A phenylalanine on a β-strand lay within this binding site, which also took in a neighbouring strand, the loop leading into it and the C-terminal helix. The target was a NUDIX family hydrolase from Alphaproteobacteria, and the binder was an antibody Fv. All structures were modelled, so every effect on binding is a prediction rather than a measurement.

Target sequence: MSNVFSKAWSSVIKPMLFRPKRVQVAALCYRTTEDQKEVLMVTSRGTGRWILPKGWPIKGKDGGESALQEAWEEAGVQKGQVEGAPIGAFSYEKELKTGLPVPVETFVYSIANVELCDDYPEAHQRKRQWFSPQEAANRVREPELQALLRQL

Starting antibody: VH: QVQLVQSGAEVKKPGSSVKVSCKASGGTSGTLIVHWVRQAPGQGLEWMGIIVAVLGEAYYNQRFKGRVTITADESTSTAYMELSSLRSEDTAVYYCARPLKGGLLFSALAVWGQGTLVTVSS VL: DIVMTQTPLSLSVTPGQPASISCRSSQSLLRNNKDTFLHWYLQKPGQSPQLLIYEVSNRASGVPDRFSGSGSGTDFTLKISRVEAEDVGVYYCMQSFKTPLTFGQGTKLEIK

Predicted complex (target, then binder):
Amino acid sequence: MSNVFSKAWSSVIKPMLFRPKRVQVAALCYRTTEDQKEVLMVTSRGTGRWILPKGWPIKGKDGGESALQEAWEEAGVQKGQVEGAPIGAFSYEKELKTGLPVPVETFVYSIANVELCDDYPEAHQRKRQWFSPQEAANRVREPELQALLRQL
Amino acid sequence: QVQLVQSGAEVKKPGSSVKVSCKASGGTSGTLIVHWVRQAPGQGLEWMGIIVAVLGEAYYNQRFKGRVTITADESTSTAYMELSSLRSEDTAVYYCARPLKGGLLFSALAVWGQGTLVTVSS
Amino acid sequence: DIVMTQTPLSLSVTPGQPASISCRSSQSLLRNNKDTFLHWYLQKPGQSPQLLIYEVSNRASGVPDRFSGSGSGTDFTLKISRVEAEDVGVYYCMQSFKTPLTFGQGTKLEIK
């Protein structure tokens, strides 16, 4: 059992001193009709920007499972199938609750066979919409994410 | 400049396992992402799998059917490849390699380790 | 799996002469009418592979301009305008379009 000092060092003091890059996971939920792909996007709660559903890795889940959980909470993805390894990643700076900006690297998991429902945890906090890959790329700010979306 | 340094050659008996290490040094700017590729004597290159160290997630070529385990220790910038139930046809040089761009896991393999010869003989 | 087929498998070249190596994939490597996930490597005798060309035509850092790549879709070519002694080794194409990543069989280049 670690003592309070060890926990404070690893969780508070060390990150503030060294500013390590943090990791998130994102869900690229898609559907295909007549060979036309569409990507499910949501608005961020803070700025209202269009983004992929994303969040921190969840204890006890791998990255794909965590991404699928975020897709449920943020976009109402009731069912979906994670398609293996992340297809790419993008970086951005996130302002933590302390006000300190940290770099975040977000790994993107492709999710197929998507089924949505209307009653989900963040339904009244976020909008959701299907976009073509090109339109999705036009709506996001991160260059690596723009490139990844355009490759779909 | 980024370098990948692998552990030394090994001689193994059939049915045993081998664990090869690959240490990244010099100027890492992002998450450690490592591919593993092998080359049997006089033959071509065969992709084995990839690890994303910060996630602890590995993805494999199905040809190896669960005989390969790829792991990493991000604190030491080291990836590991373990191949179990060794057979004589697993005799090969095993390479680690890193992708060209950190934003694409599956891109050109830009940096290669020196290779580790694993010889499987009875 | 995407099969990568190289021709020729062996090539003997007089120094100073050009060389050309073909690579064919069993399916298109083009994504979204923009990016093509085909790369070339050189493995010199006793060494690890080294990246020569990425995404069809882009030379990796430090690669001489006598190396060039071209092609589209399923058909790709690596050219060496003037072969030098240091160019000996085995050349591989590789696709990163779909897992598992796959390589061509290799083309051994030798000096006459």

H: and L: mark the antibody's heavy and light chains, and unprefixed residues belong to the target. Numbering runs sequentially along each chain and follows no antibody scheme. Each step was compared with its parent, the best design up to that point.

The first step changed H:Gly103 to Tyr in CDR-H3, where the glycine made a backbone hydrogen bond with Ala89. With this mutation, predicted binding improved greatly. The tyrosine kept that bond and lay against Glu144, Ala147 and Leu148 of the helix, while H:Leu105 gained a backbone hydrogen bond with Ile87. The ring probably covered helix surface that glycine could not reach. This variant became the parent.

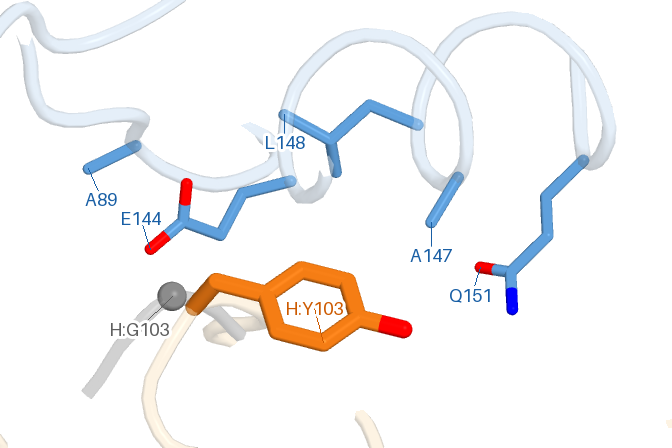
H:Gly103 to Tyr, with the old residue in gray, the new in orange, and target residues including Ala89, Glu144, Ala147 and Leu148 in blue. Throughout, dashed lines are the polar contacts of just the one model drawn; the description keeps to bonds found in a majority of the models.

Next came H:Tyr59 to Asn in CDR-H2. The tyrosine rested across the loop residues Gly84, Ala85 and Pro86. Should it be replaced this way, the prediction ran, recognition would deteriorate sharply. Asparagine reached only Ala85, suggesting that a short polar side chain could not cover this loop as a broad ring did. The parent was kept.

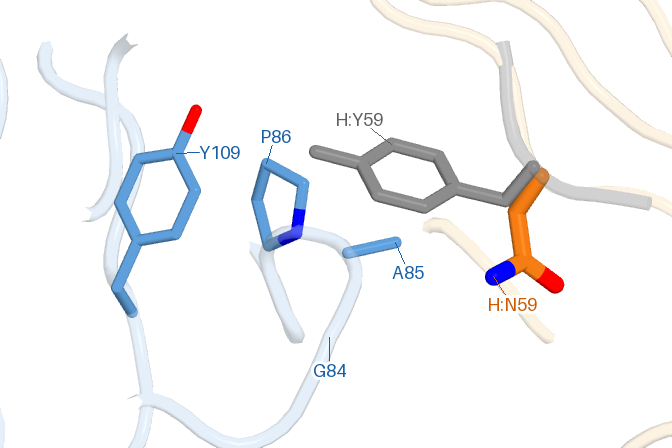
H:Tyr59 to Asn beside Gly84, Ala85 and Pro86.

In CDR-H1, H:Gly30 to Tyr was paired with H:Thr31 to Ser. The glycine grazed Lys21 and Glu105, and the threonine leaned on Glu105 and Phe107. The computed call for the pair was that binding was up. H:Tyr30 hydrogen-bonded to Glu144, H:Ser31 to Glu105 through both backbone and side chain, and the H:Ser29 backbone to Lys21. Hydroxyls are good partners for carboxylates, which may explain the gain, though neither mutation was tested alone. Both were carried into the new parent.

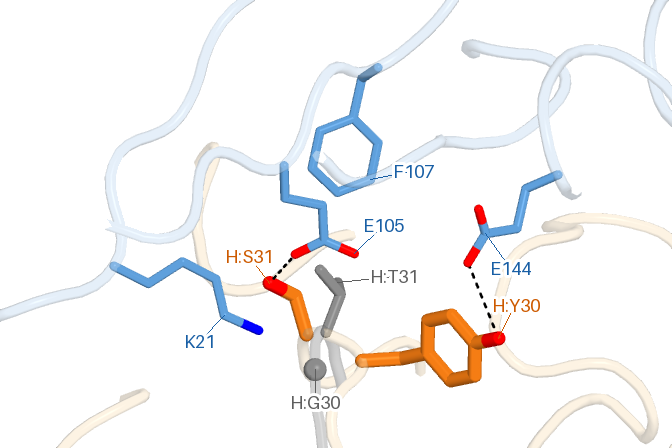
H:Gly30 to Tyr and H:Thr31 to Ser, with Lys21, Glu105, Phe107 and Glu144.

The following step combined H:Ser29 to Gly with H:Val54 to Ser. The CDR-H1 serine's backbone bonded to Lys21, and the CDR-H2 valine sat against Val23 and Phe107. In this variant, the binder's modelled hold was essentially unchanged. Glycine preserved the backbone bond, H:Ser54 only brushed the target, and H:Ser31 lost its side-chain bond to Glu105. Those lost contacts were perhaps dispensable, but neither mutation was adopted.

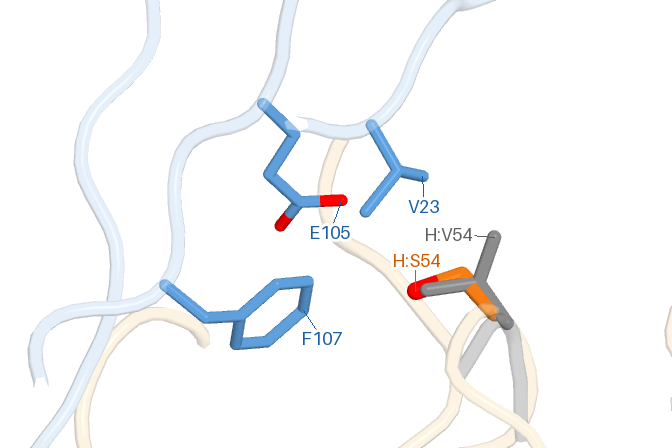
H:Val54 to Ser near Val23, Glu105 and Phe107.

H:Tyr59 to Ser was then tried with H:Phe106 to Val in CDR-H3. Both rings touched Ala85, and the tyrosine also covered Gly84 and Pro86. What the pair produced was much weaker predicted binding. Serine scarcely reached Ala85, and valine found no lasting contact. Uncovering the loop was the likely cost, although the share of each mutation was unresolved. The parent stood.

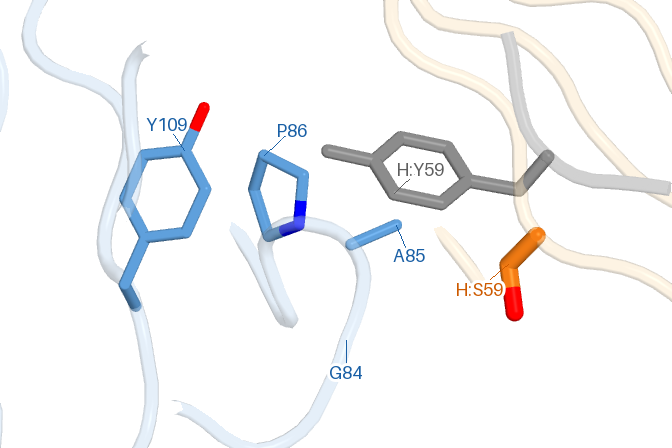
H:Tyr59 to Ser with Gly84, Ala85 and Pro86.

Another step joined H:Leu55 to Asn in CDR-H2 with H:Leu104 to Ile in CDR-H3. H:Leu55 pressed on Val23 and Phe107, whereas H:Leu104 skimmed Ile87, Gly88, Leu148 and Gln151. It seemed from the models that this variant bound far less strongly than the parent. Asparagine traded the nonpolar contacts for a hydrogen bond to the Lys61 backbone, while isoleucine stayed as loosely engaged as leucine. Lost hydrophobic packing was a plausible cause, but the branching of isoleucine could also have mattered. Both were dropped.

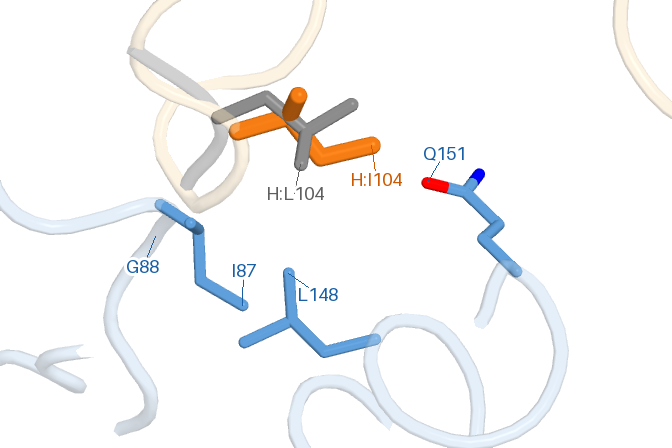
H:Leu104 to Ile near Ile87, Gly88, Leu148 and Gln151.

H:Tyr59 to Leu again replaced the ring spanning Gly84, Ala85 and Pro86. With leucine there, predicted binding weakened greatly, and the tyrosine stayed. Like asparagine, leucine met only Ala85. Hydrophobicity alone was apparently not enough, and the loop seemed to need the reach and flat face of tyrosine.

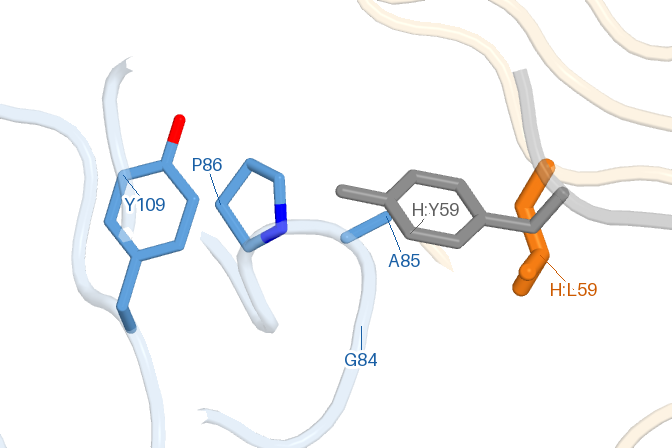
H:Tyr59 to Leu alongside Gly84, Ala85 and Pro86.

In CDR-L1, L:Asn32 to Pro altered a residue that hydrogen-bonded to the backbone of Gln151 and Leu152. Should proline take its place, recognition was expected to continue much as before. Proline settled against Leu152, so either packing offset the lost bonds or bonds at the target's very end were worth little. The parent was retained.

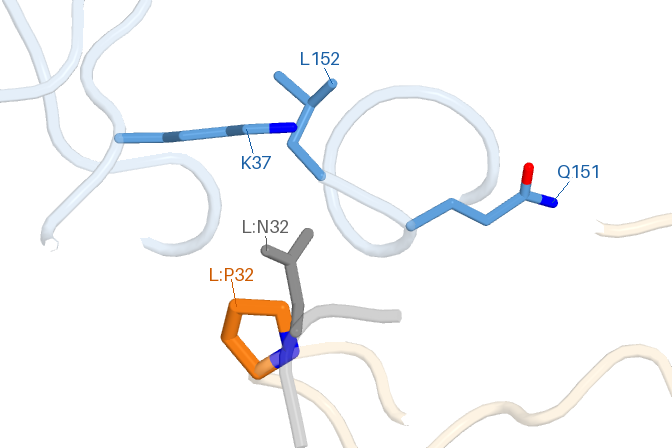
L:Asn32 to Pro with Lys37, Gln151 and Leu152.

H:Leu104 to Gln revisited the leucine lying loosely by Ile87, Gly88, Leu148 and Gln151. Here the call was that predicted binding was flat. Glutamine touched Leu148 and hydrogen-bonded to Gln151, while L:Arg31 came near the similarly charged Lys37. That repulsion, or the cost of stripping water from an amide, may have cancelled any benefit. Leucine remained.

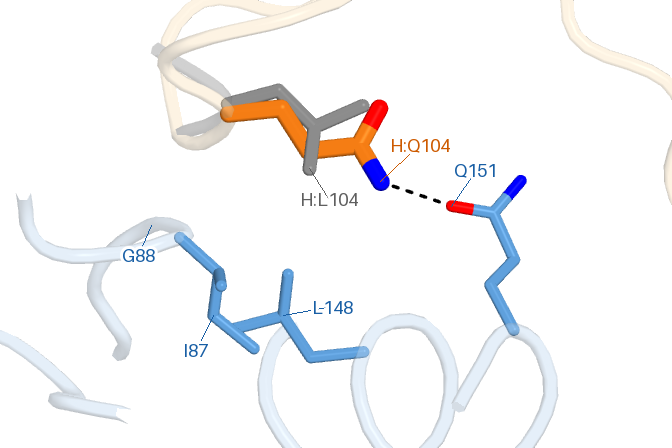
H:Leu104 to Gln beside Ile87, Gly88, Leu148 and Gln151.

One position along, the mutation was H:Leu105 to Phe. The leucine lay on Pro86 and Ile87 and paired its backbone with that of Ile87. In the phenylalanine variant, the computed hold on the target was about the same. The ring added Gly88, Ala89 and Phe107 to those contacts, but H:Tyr103 lost Ala147. The preserved backbone pairing may have mattered more than extra bulk, and the parent was unchanged.

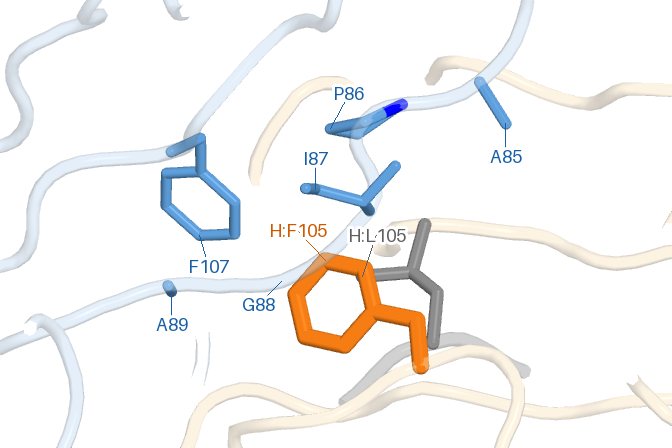
H:Leu105 to Phe with Pro86, Ile87, Gly88, Ala89 and Phe107.

H:Ser31 to Asn then accompanied H:Leu104 to Trp. The serine bonded to Glu105 through backbone and side chain, and the leucine lightly touched strand and helix. What these mutations produced in the models was weaker binding. Asparagine kept side-chain bonding to Glu105, but its backbone bond vanished, as did that from H:Ser29 to Lys21. Tryptophan rested on Leu148 and Gln151. A disturbed CDR-H1 might explain the decline, though the bulky tryptophan could not be excluded. Neither was kept.

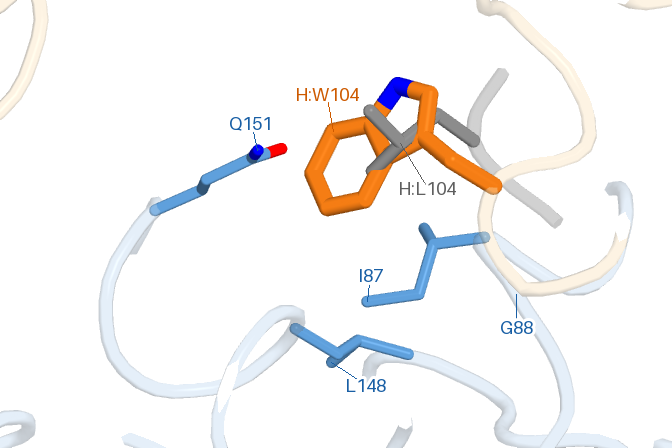
H:Leu104 to Trp near Ile87, Gly88, Leu148 and Gln151.

H:Leu105 to Tyr returned to the leucine on Pro86 and Ile87. It seemed from the prediction that this variant bound about as strongly as the parent. Tyrosine kept the backbone pairing and extended to Gly88 and Phe107, while H:Tyr103 again lost Ala147. As with phenylalanine, gains and losses perhaps balanced, and leucine was left in place.

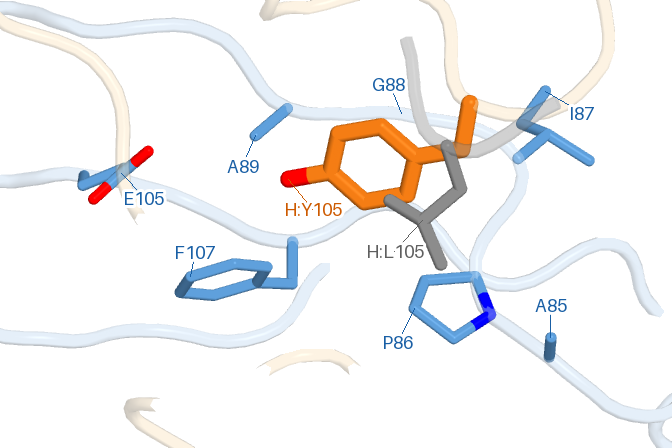
H:Leu105 to Tyr with Pro86, Ile87, Gly88 and Phe107.

H:Glu57 to Met in CDR-H2 was combined with H:Tyr103 to Trp. The glutamate hydrogen-bonded to Tyr109 and the Gly63 backbone, and the tyrosine covered Glu144 and Ala147 while its backbone paired with Ala89. With both mutations, modelled binding held steady. Methionine gave up the bonds and merely grazed Asp62, whereas tryptophan kept the tyrosine's contacts and added Leu148. The mutations may have been individually neutral or may have offset each other, and neither went forward.

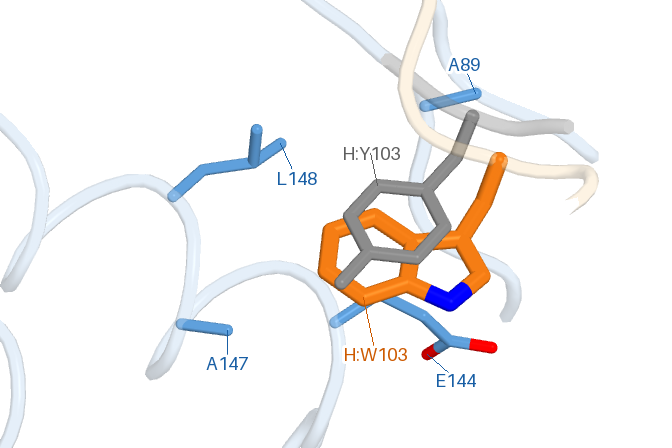
H:Tyr103 to Trp beside Ala89, Glu144, Ala147 and Leu148.

H:Val52 to Phe enlarged a CDR-H2 residue that sat against Phe107. Should this mutation be made, the models indicated, recognition would deteriorate severely. The ring touched Ala85 and Pro86 as well as Phe107, so the contacts did not explain the loss. It may have crowded a space sized for valine, which was retained.

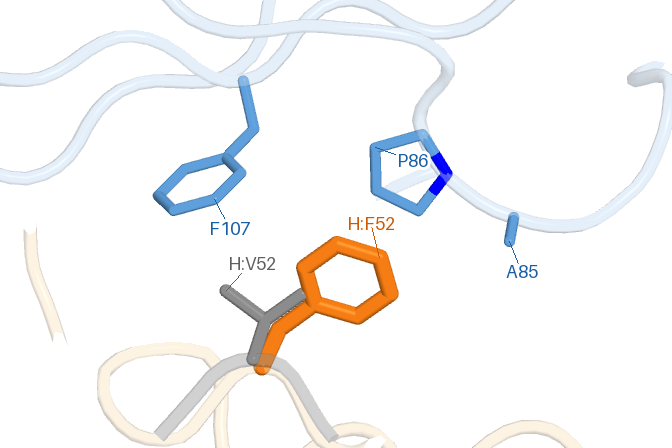
H:Val52 to Phe with Ala85, Pro86 and Phe107, the parent overlaid on the variant's pose.

The best design overall carried H:Gly30 to Tyr, H:Thr31 to Ser and H:Gly103 to Tyr. Its interface was modelled with confidence, and it was predicted to bind far better than the starting antibody.

Its sequence: VH: QVQLVQSGAEVKKPGSSVKVSCKASGGTSYSLIVHWVRQAPGQGLEWMGIIVAVLGEAYYNQRFKGRVTITADESTSTAYMELSSLRSEDTAVYYCARPLKGYLLFSALAVWGQGTLVTVSS VL: DIVMTQTPLSLSVTPGQPASISCRSSQSLLRNNKDTFLHWYLQKPGQSPQLLIYEVSNRASGVPDRFSGSGSGTDFTLKISRVEAEDVGVYYCMQSFKTPLTFGQGTKLEIK

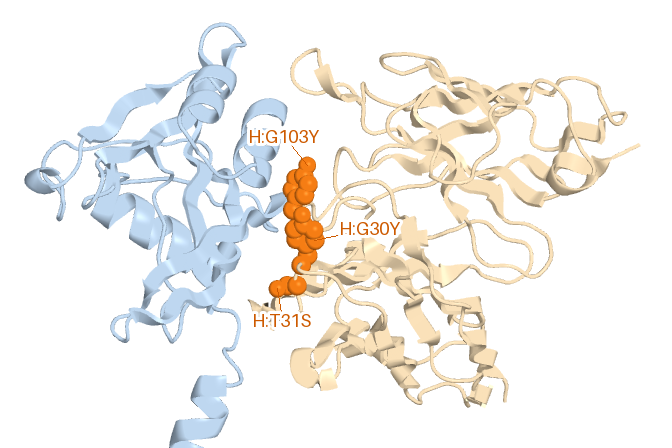
The whole final complex, with the target in pale blue, the binder in pale orange and side chains that differ from the start as orange spheres.

The predictions favored a binder with an aromatic ring at H:103 against the helix and a tyrosine at H:59 across the Gly84–Pro86 loop. They also favored H:Tyr30 and H:Ser31 together, offering hydroxyls to Glu144 and Glu105. Around Phe107, the preference was for a compact valine at H:52 and probably a nonpolar residue at H:55. Leucine, phenylalanine and tyrosine all served at H:105, each keeping the backbone paired with Ile87, and there was some latitude at H:29, H:54, H:104 and L:32. The changes to avoid were shrinking H:59 and putting a bulky ring at H:52, with less certain warnings, from paired mutations, against asparagine at H:31 or H:55, isoleucine or tryptophan at H:104 and valine at H:106.